The target is an AlpA family transcriptional regulator from Comamonas, possibly just one domain of it: MCNLMIENMMKNSISPEDRFLRLPEVLERLTVSRSSFYAGMKTGIFPAPKKLGARTSVWLDSEITEFIRSFYQSK

The starting design is a 90-residue helical minibinder: PPLSPEEKLELFARIAGKMERLDAERAAGLPEELRRIAREAREEARRLARRRIEENIETMDDKAIFGTVMDVWVILQAEAVDRIERIAAQ

A model of the two together, with the target as the first chain:
Amino acid sequence: MCNLMIENMMKNSISPEDRFLRLPEVLERLTVSRSSFYAGMKTGIFPAPKKLGARTSVWLDSEITEFIRSFYQSK
Amino acid sequence: PPLSPEEKLELFARIAGKMERLDAERAAGLPEELRRIAREAREEARRLARRRIEENIETMDDKAIFGTVMDVWVILQAEAVDRIERIAAQ
């Protein structure tokens, strides 16, 4: 993959190895209820969604994965 | 390999400890009266999450332990934050 293509993906905050998650998969990954998820979003505990267009909220798989992993690490 | 009950409680303590540190960091700029509200909420969240895990210890895997802590904690934290914001606003 050429450097220019990688630079364009980084401008859009998308790693070529990542994927977007929609709300149902985020809830499954976090193992939380919808109401708990929105409570945590309100307080800022969970990773913020990415804007994909004006009315579409998605989450990066890598950000959700890293959030979860941070709770299992000893540091 | 499945976690022993001791390992499940150790995982709980690790997850809860991180949540407590995050809550304390968010509360650090608040007046003492409001920090007390935040502290009481996280203490309650820890007690409730631990009780639920202990009651189901034999059937819970690591994902269920994580989800239980998240479910309990974020609800109680949101209620405490809402109270704090109302007091701070007047």

The binder lays its first and third helices against the target. Helix 1 faces the target's C-terminal end, around Phe71, Tyr72 and Ser74. Helix 3 crosses a hydrophobic surface formed by the target's Leu30, Val32, Phe67, Ile68 and Phe71, then follows the target helix bearing Ser36, Ala39 and Gly40.

Every structure and every effect on binding described here comes from computation, not experiment. Each trial is made on the best design so far and compared with it, and edits are discarded unless noted.

## Trial 1: K18P+I75V

Predicted affinity falls sharply following K18P+I75V. In helix 1, Pro18 keeps lysine's contact with the target's Phe71 but loses Ser70, while Val75 in helix 3 still meets the target's Ser36. Proline lacks the amide hydrogen a helix needs, making it the likelier culprit, though the edits are not separated.

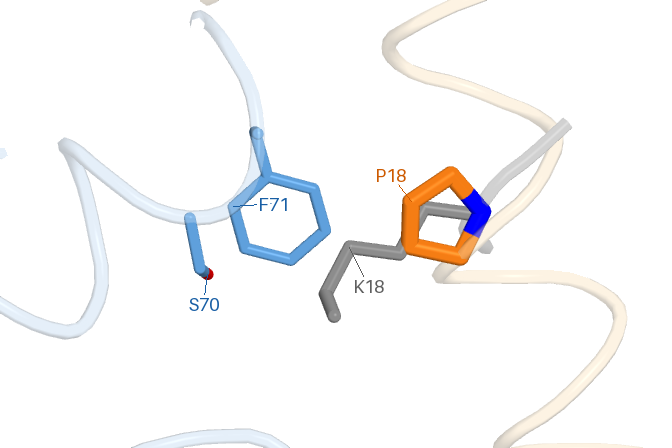
K18P beside the target's Ser70 and Phe71, with the old side chain gray, the new one orange and target residues blue. The close-ups each come from a single predicted structure, whose polar contacts are dashed; the text counts only contacts that most of the models share.

## Trial 2: K63T

With K63T, binding drops in the model. Lys63, in helix 3, hydrogen-bonds to the backbone of the target's Glu28. Threonine stays against the target's Thr31 and bonds to it through its own backbone, but seems too short to reach Glu28.

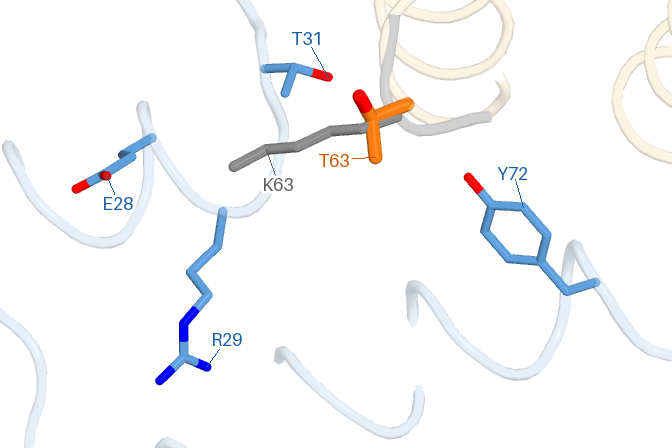
K63T with the target's Glu28, Arg29 and Thr31.

## Trial 3: M19F+Q77N

Predicted affinity for the M19F+Q77N variant goes down. Phe19, in helix 1, meets the target's Ile45 and Phe71 as methionine did, and position 77 in helix 3 remains peripheral. The binder's Met70 trades the target's Phe71 for Phe46, and Lys63 loses its hydrogen bond, perhaps because the rigid ring displaces its neighbors.

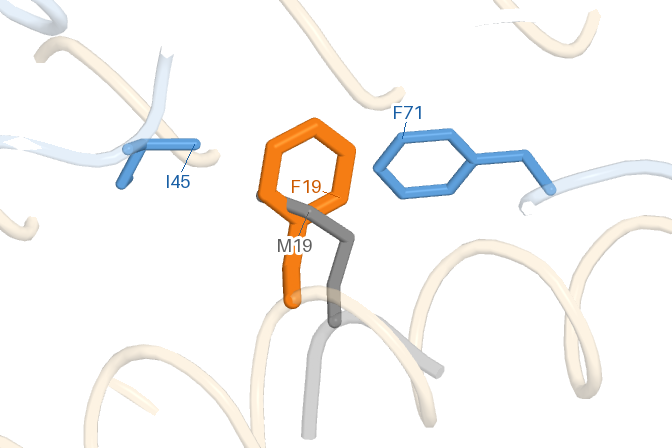
M19F with the target's Ile45 and Phe71.

## Trial 4: R14W

Computed affinity decreases steeply following R14W. Arg14, in helix 1, lies along the target's Tyr72 and Ser74, but with tryptophan there the complex cannot be reliably modelled. A flexible, polar side chain probably suits this edge better than a bulky ring.

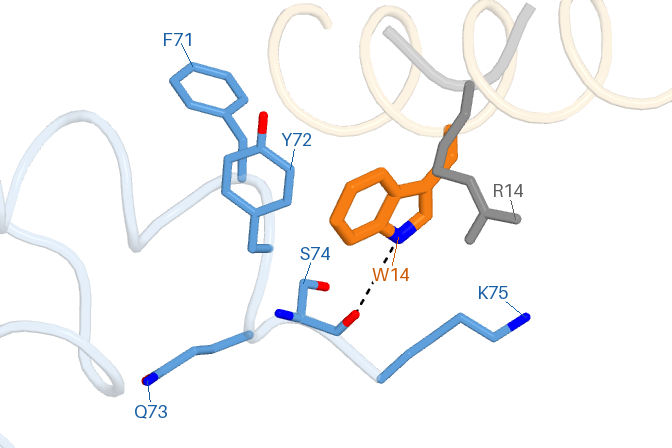
R14W near the target's Tyr72 and Ser74.

## Trial 5: I15F

With I15F, modelled binding rises. Ile15, in helix 1, touches only the target's Phe71, whereas phenylalanine also reaches Tyr72, plausibly completing an aromatic cluster. The binder's Leu11 lets go of Tyr72, but Arg14 now hydrogen-bonds to that residue's backbone, and Lys18 and Arg21 engage the target's Ser74. I15F is carried forward.

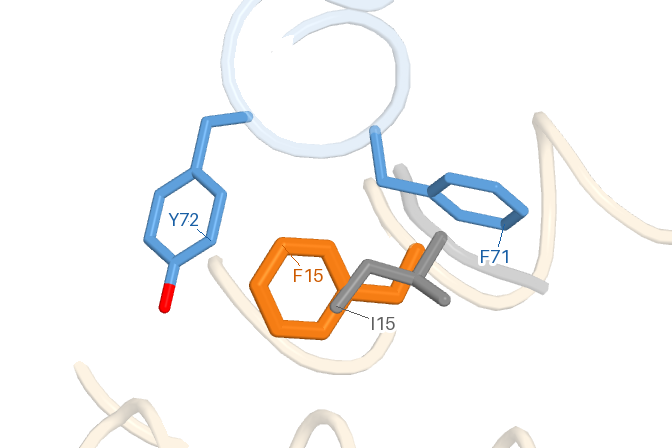
I15F with the target's Phe71 and Tyr72.

## Trial 6: M19F+V74F

Predicted affinity for M19F+V74F stays about the same. In helix 3, Phe74 keeps valine's contacts with the target's Ser36, Gly40 and Phe46 and exchanges Ala39 for Phe37. Phe19 loses the target's Ile45, and helix 1 releases the target's Ser74. Gains and losses may cancel, and neither edit is kept.

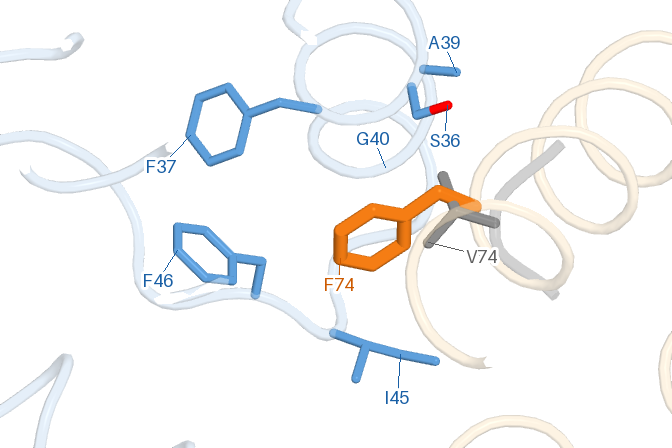
V74F among the target's Ser36, Phe37, Gly40 and Phe46.

## Trial 7: D62Y+A78H

Following D62Y+A78H, both in helix 3, expected affinity is much lower. Tyr62 rests against the target's Tyr72 without aspartate's hydrogen bond to it, and helix 1 again releases the target's Ser74. His78 reaches the target's Ala39 and Lys42, more contact than alanine makes, but this does not rescue the pair.

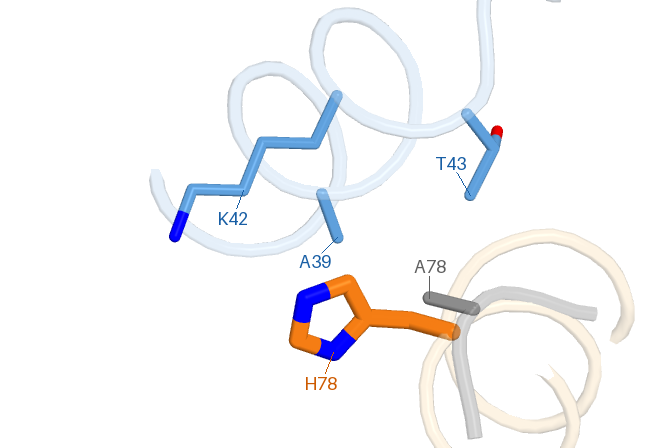
A78H with the target's Ala39, Lys42 and Thr43.

## Trial 8: G67D

With G67D, binding drops heavily in the model. Gly67, in helix 3, just skims the target's Leu30, Thr31 and Val32. Aspartate adds a hydrogen bond to Thr31, but the binder's Phe66 loses Leu30, and Lys18 and Arg21 lose the target's Ser74. The helix probably sits too close here to accommodate a charged side chain.

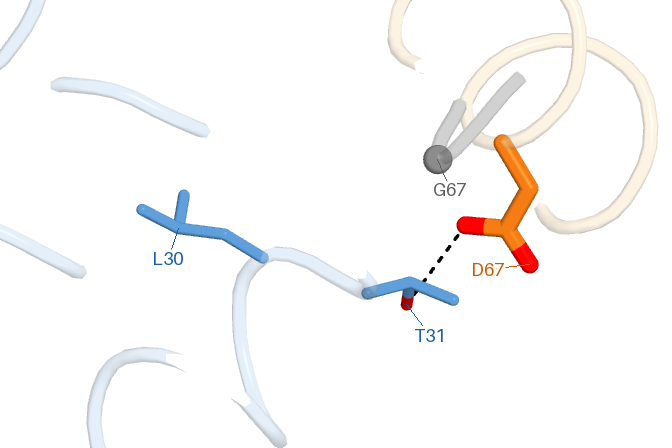
G67D beside the target's Leu30 and Thr31.

## Trial 9: K18L+V74F

Predicted affinity for K18L+V74F goes up. Leu18 keeps lysine's contacts with the target's Ser70, Phe71 and Ser74, while Phe74 lies over the target's Ser36 and Gly40. The binder's Arg14 gains a backbone hydrogen bond to Ser74 as Arg21 loses its bond there. These shifts do not reveal which edit helps, and both are carried forward.

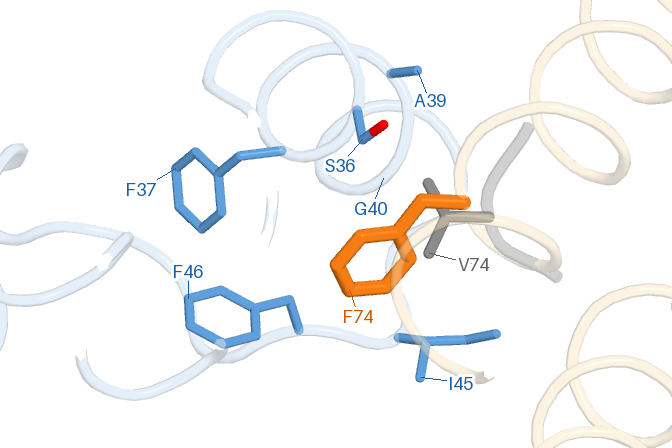
V74F with the target's Ser36, Gly40 and Phe46.

## Trial 10: F15R+M19D

Computed affinity decreases greatly following F15R+M19D, and no trustworthy arrangement of the complex emerges. The binder's Phe15 and Met19 both cover the target's Phe71, so two charges here probably spoil a hydrophobic contact, though their shares of the loss are unknown.

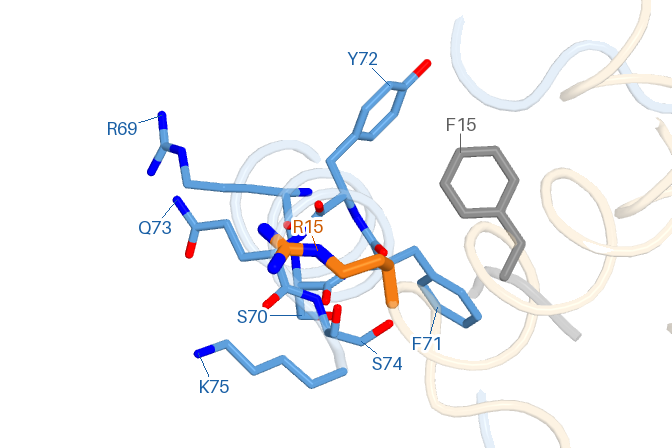
F15R, laid onto the earlier design's pose, near the target's Phe71 and Tyr72.

## Trial 11: K63T

With K63T on the present design, modelled binding drops sharply. The hydrogen bond to the target's Glu28 backbone disappears again, and this time threonine touches the target's Thr31 without bonding to it, which may explain the larger penalty.

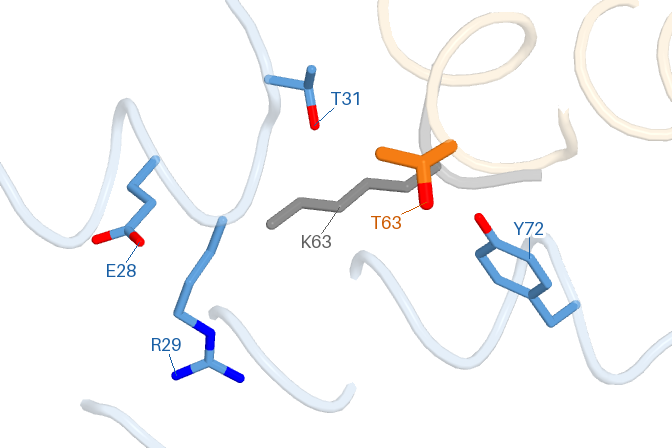
K63T with the target's Glu28, Arg29 and Thr31.

## Trial 12: M19L+D62E

Predicted affinity for M19L+D62E goes far down. Leu19 touches the target's Phe71 as methionine does, and Glu62 touches the target's Tyr72 but forms no hydrogen bond. That bond is the visible loss, although leucine's branched shape could also matter.

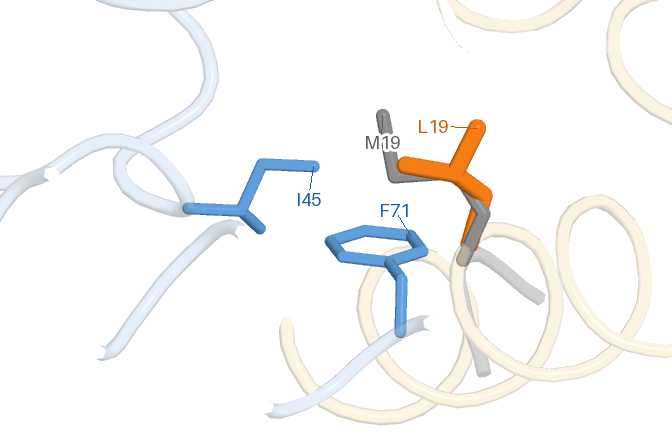
M19L with the target's Ile45 and Phe71.

## Trial 13: D71P+A78R

Expected affinity decreases severely following D71P+A78R, and the binder cannot be placed with confidence. Its Asp71 normally hydrogen-bonds to the target's Ser33 backbone and to Ser36. Proline removes that carboxylate and probably distorts helix 3, while Arg78 brings a positive charge near the target's Lys42. Either could be responsible.

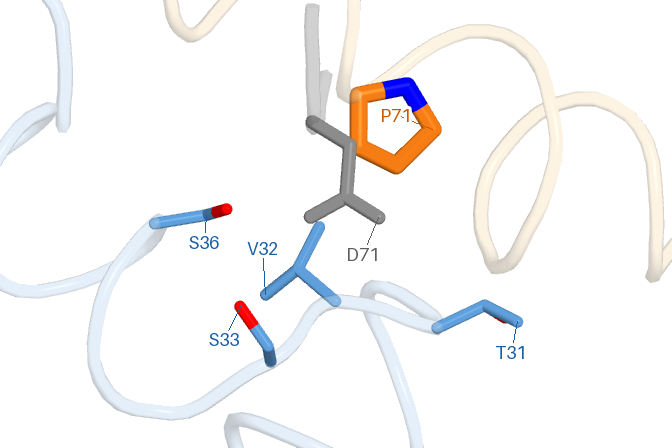
D71P, laid onto the earlier design's pose, near the target's Val32, Ser33 and Ser36.

## Trial 14: R26E+Q77N

With R26E+Q77N, binding drops in the model. Arg26, in helix 1, rests against the target's Thr43, which glutamate only grazes, and Asn77 loses a faint contact with the target's Ile45. Both shorter side chains seem to withdraw from this rim, but neither is tested alone.

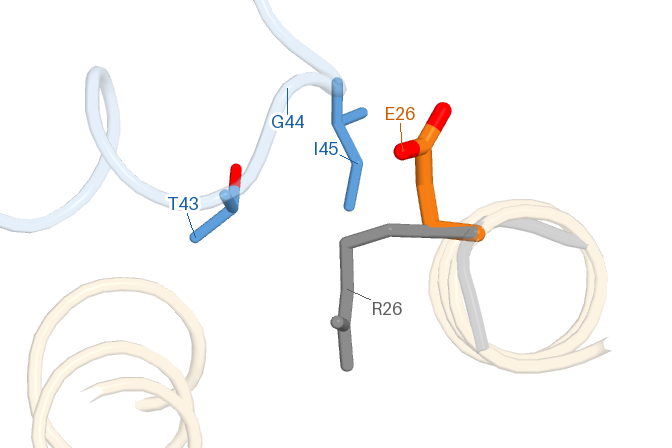
R26E near the target's Thr43, Gly44 and Ile45.

## Trial 15: L18K

Predicted affinity for L18K stays about the same. Both residues contact the target's Ser70, Phe71 and Ser74, lysine presumably using its aliphatic stem. This points to V74F as the main source of the gain in trial 9, and suggests that M19F offset it in trial 6. Leu18 stays.

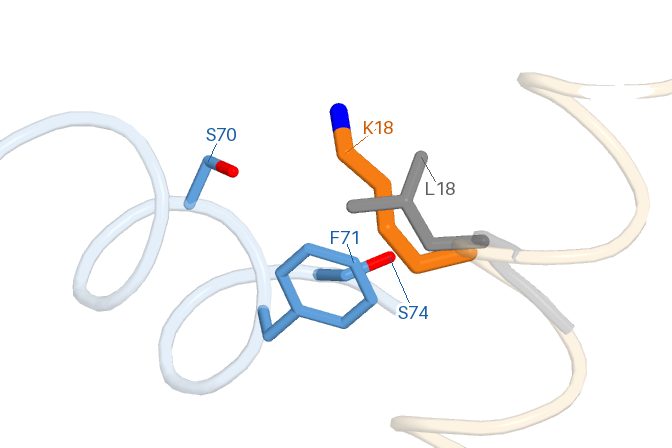
L18K with the target's Ser70, Phe71 and Ser74.

## Trial 16: D62Y

Computed affinity decreases sharply following D62Y alone. Tyrosine keeps contact with the target's Tyr72 but loses the hydrogen bond, and the binder's Arg14 loses its backbone bond to the target's Ser74. An extra ring appears a poor substitute for the carboxylate, and this edit could by itself account for trial 7.

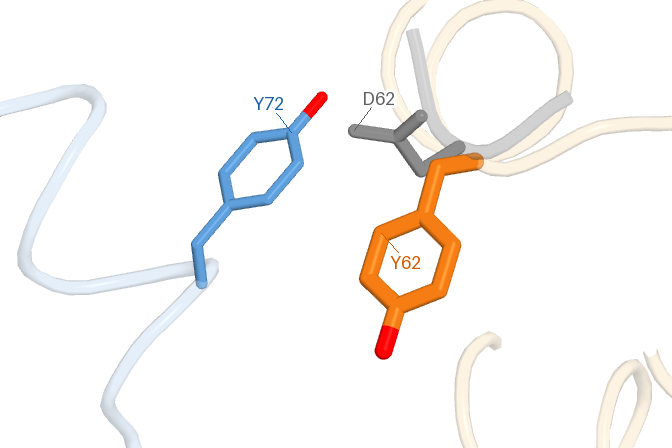
D62Y beside the target's Tyr72.

## Trial 17: F74H+V81I

With F74H+V81I, modelled binding drops steeply, leaving no dependable structure to inspect. Histidine puts a polar ring where phenylalanine covered the target's Ser36 and Gly40. It is the likelier cause, since the binder's Val81, farther along helix 3, only brushes the target's Lys42, but the edits are not separated.

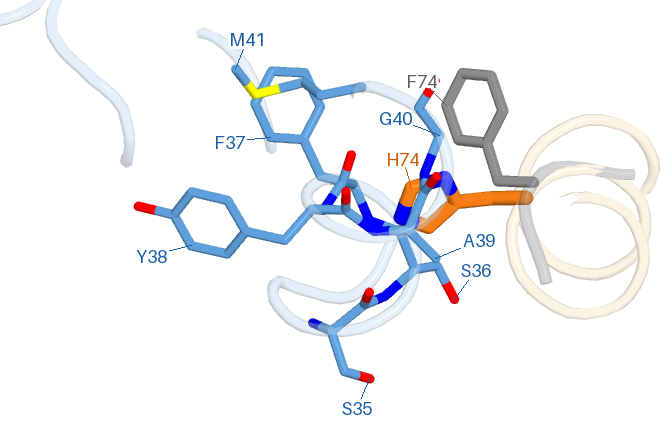
F74H, laid onto the earlier design's pose, near the target's Ser36 and Gly40.

## Trial 18: D62E

Predicted affinity for D62E goes down. Glutamate keeps the charge, yet loses the hydrogen bond and nearly all contact with the target's Tyr72, so aspartate's length seems to matter. The loss is milder than in trial 12, suggesting that M19L carried its own cost.

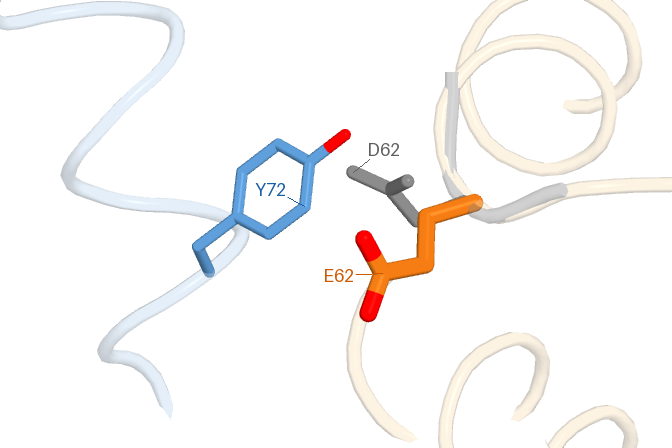
D62E beside the target's Tyr72.

## Trial 19: F74A

Computed affinity increases following F74A. Alanine keeps the target's Ser36 and exchanges Gly40 for Phe46. The binder's Met19, Phe66 and Met70 gain the target's Ile45, Phe67 and Phe46, respectively, though Leu22 loses Ile45. Helix 3 may settle more snugly. Since phenylalanine also seemed to improve on valine, size cannot be the whole explanation; valine's β-branching may suit this helix poorly. F74A is kept.

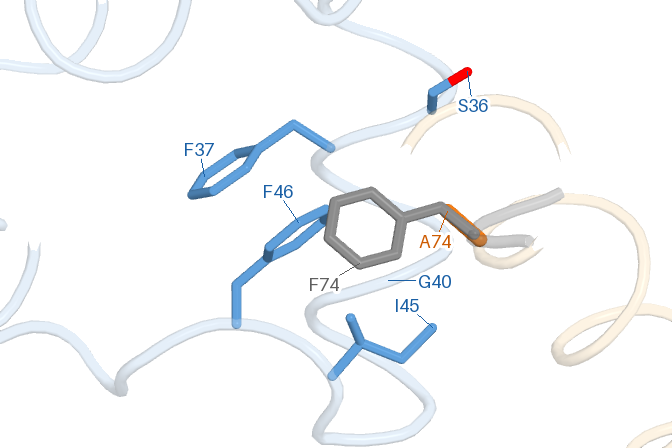
F74A with the target's Ser36, Gly40 and Phe46.

## What the target wants

The best design overall carries I15F+K18L+V74A and is predicted to bind far better than the starting design: PPLSPEEKLELFARFAGLMERLDAERAAGLPEELRRIAREAREEARRLARRRIEENIETMDDKAIFGTVMDVWAILQAEAVDRIERIAAQ

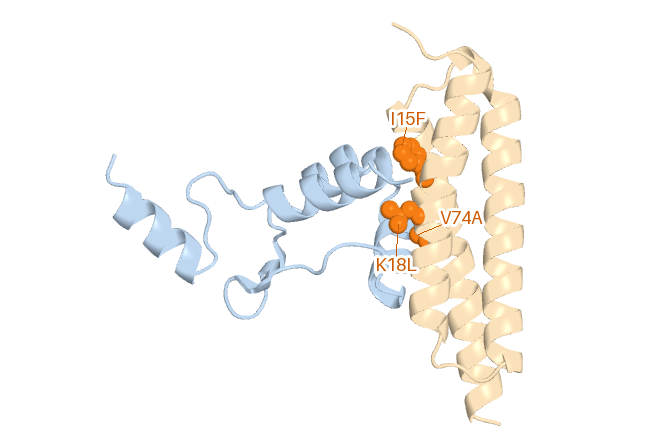
The final complex, with the target pale blue, the binder pale orange and side chains that differ from the start as orange spheres.

The predictions favor a hydrophobic center built around the target's Phe71. Binder position 15 does best with an aromatic ring spanning Phe71 and Tyr72, and position 19 appears to prefer flexible methionine, while 18 accepts leucine or lysine. The binder's Phe66 and Met70, never edited, cover the adjoining hydrophobic surface. Along helix 3, glycine is favored over aspartate at 67, and alanine is the best residue tried at 74.

Around that center, the models favor well-placed polar groups: the binder's Arg14 bonding to the target's backbone at Tyr72 and Ser74, Asp62 to Tyr72, and Asp71 to Ser33 and Ser36. The binder's Asp82 adds an untested salt bridge to the target's Lys42. Lysine is preferred over threonine at 63, although its bond to the target's Glu28 is not seen in the final model.

The predictions argue against tryptophan at 14 and against glutamate or tyrosine at 62. Less certainly, because these edits came in pairs, they also disfavor prolines in the contact helices, charges at 15 and 19, and histidine at 74.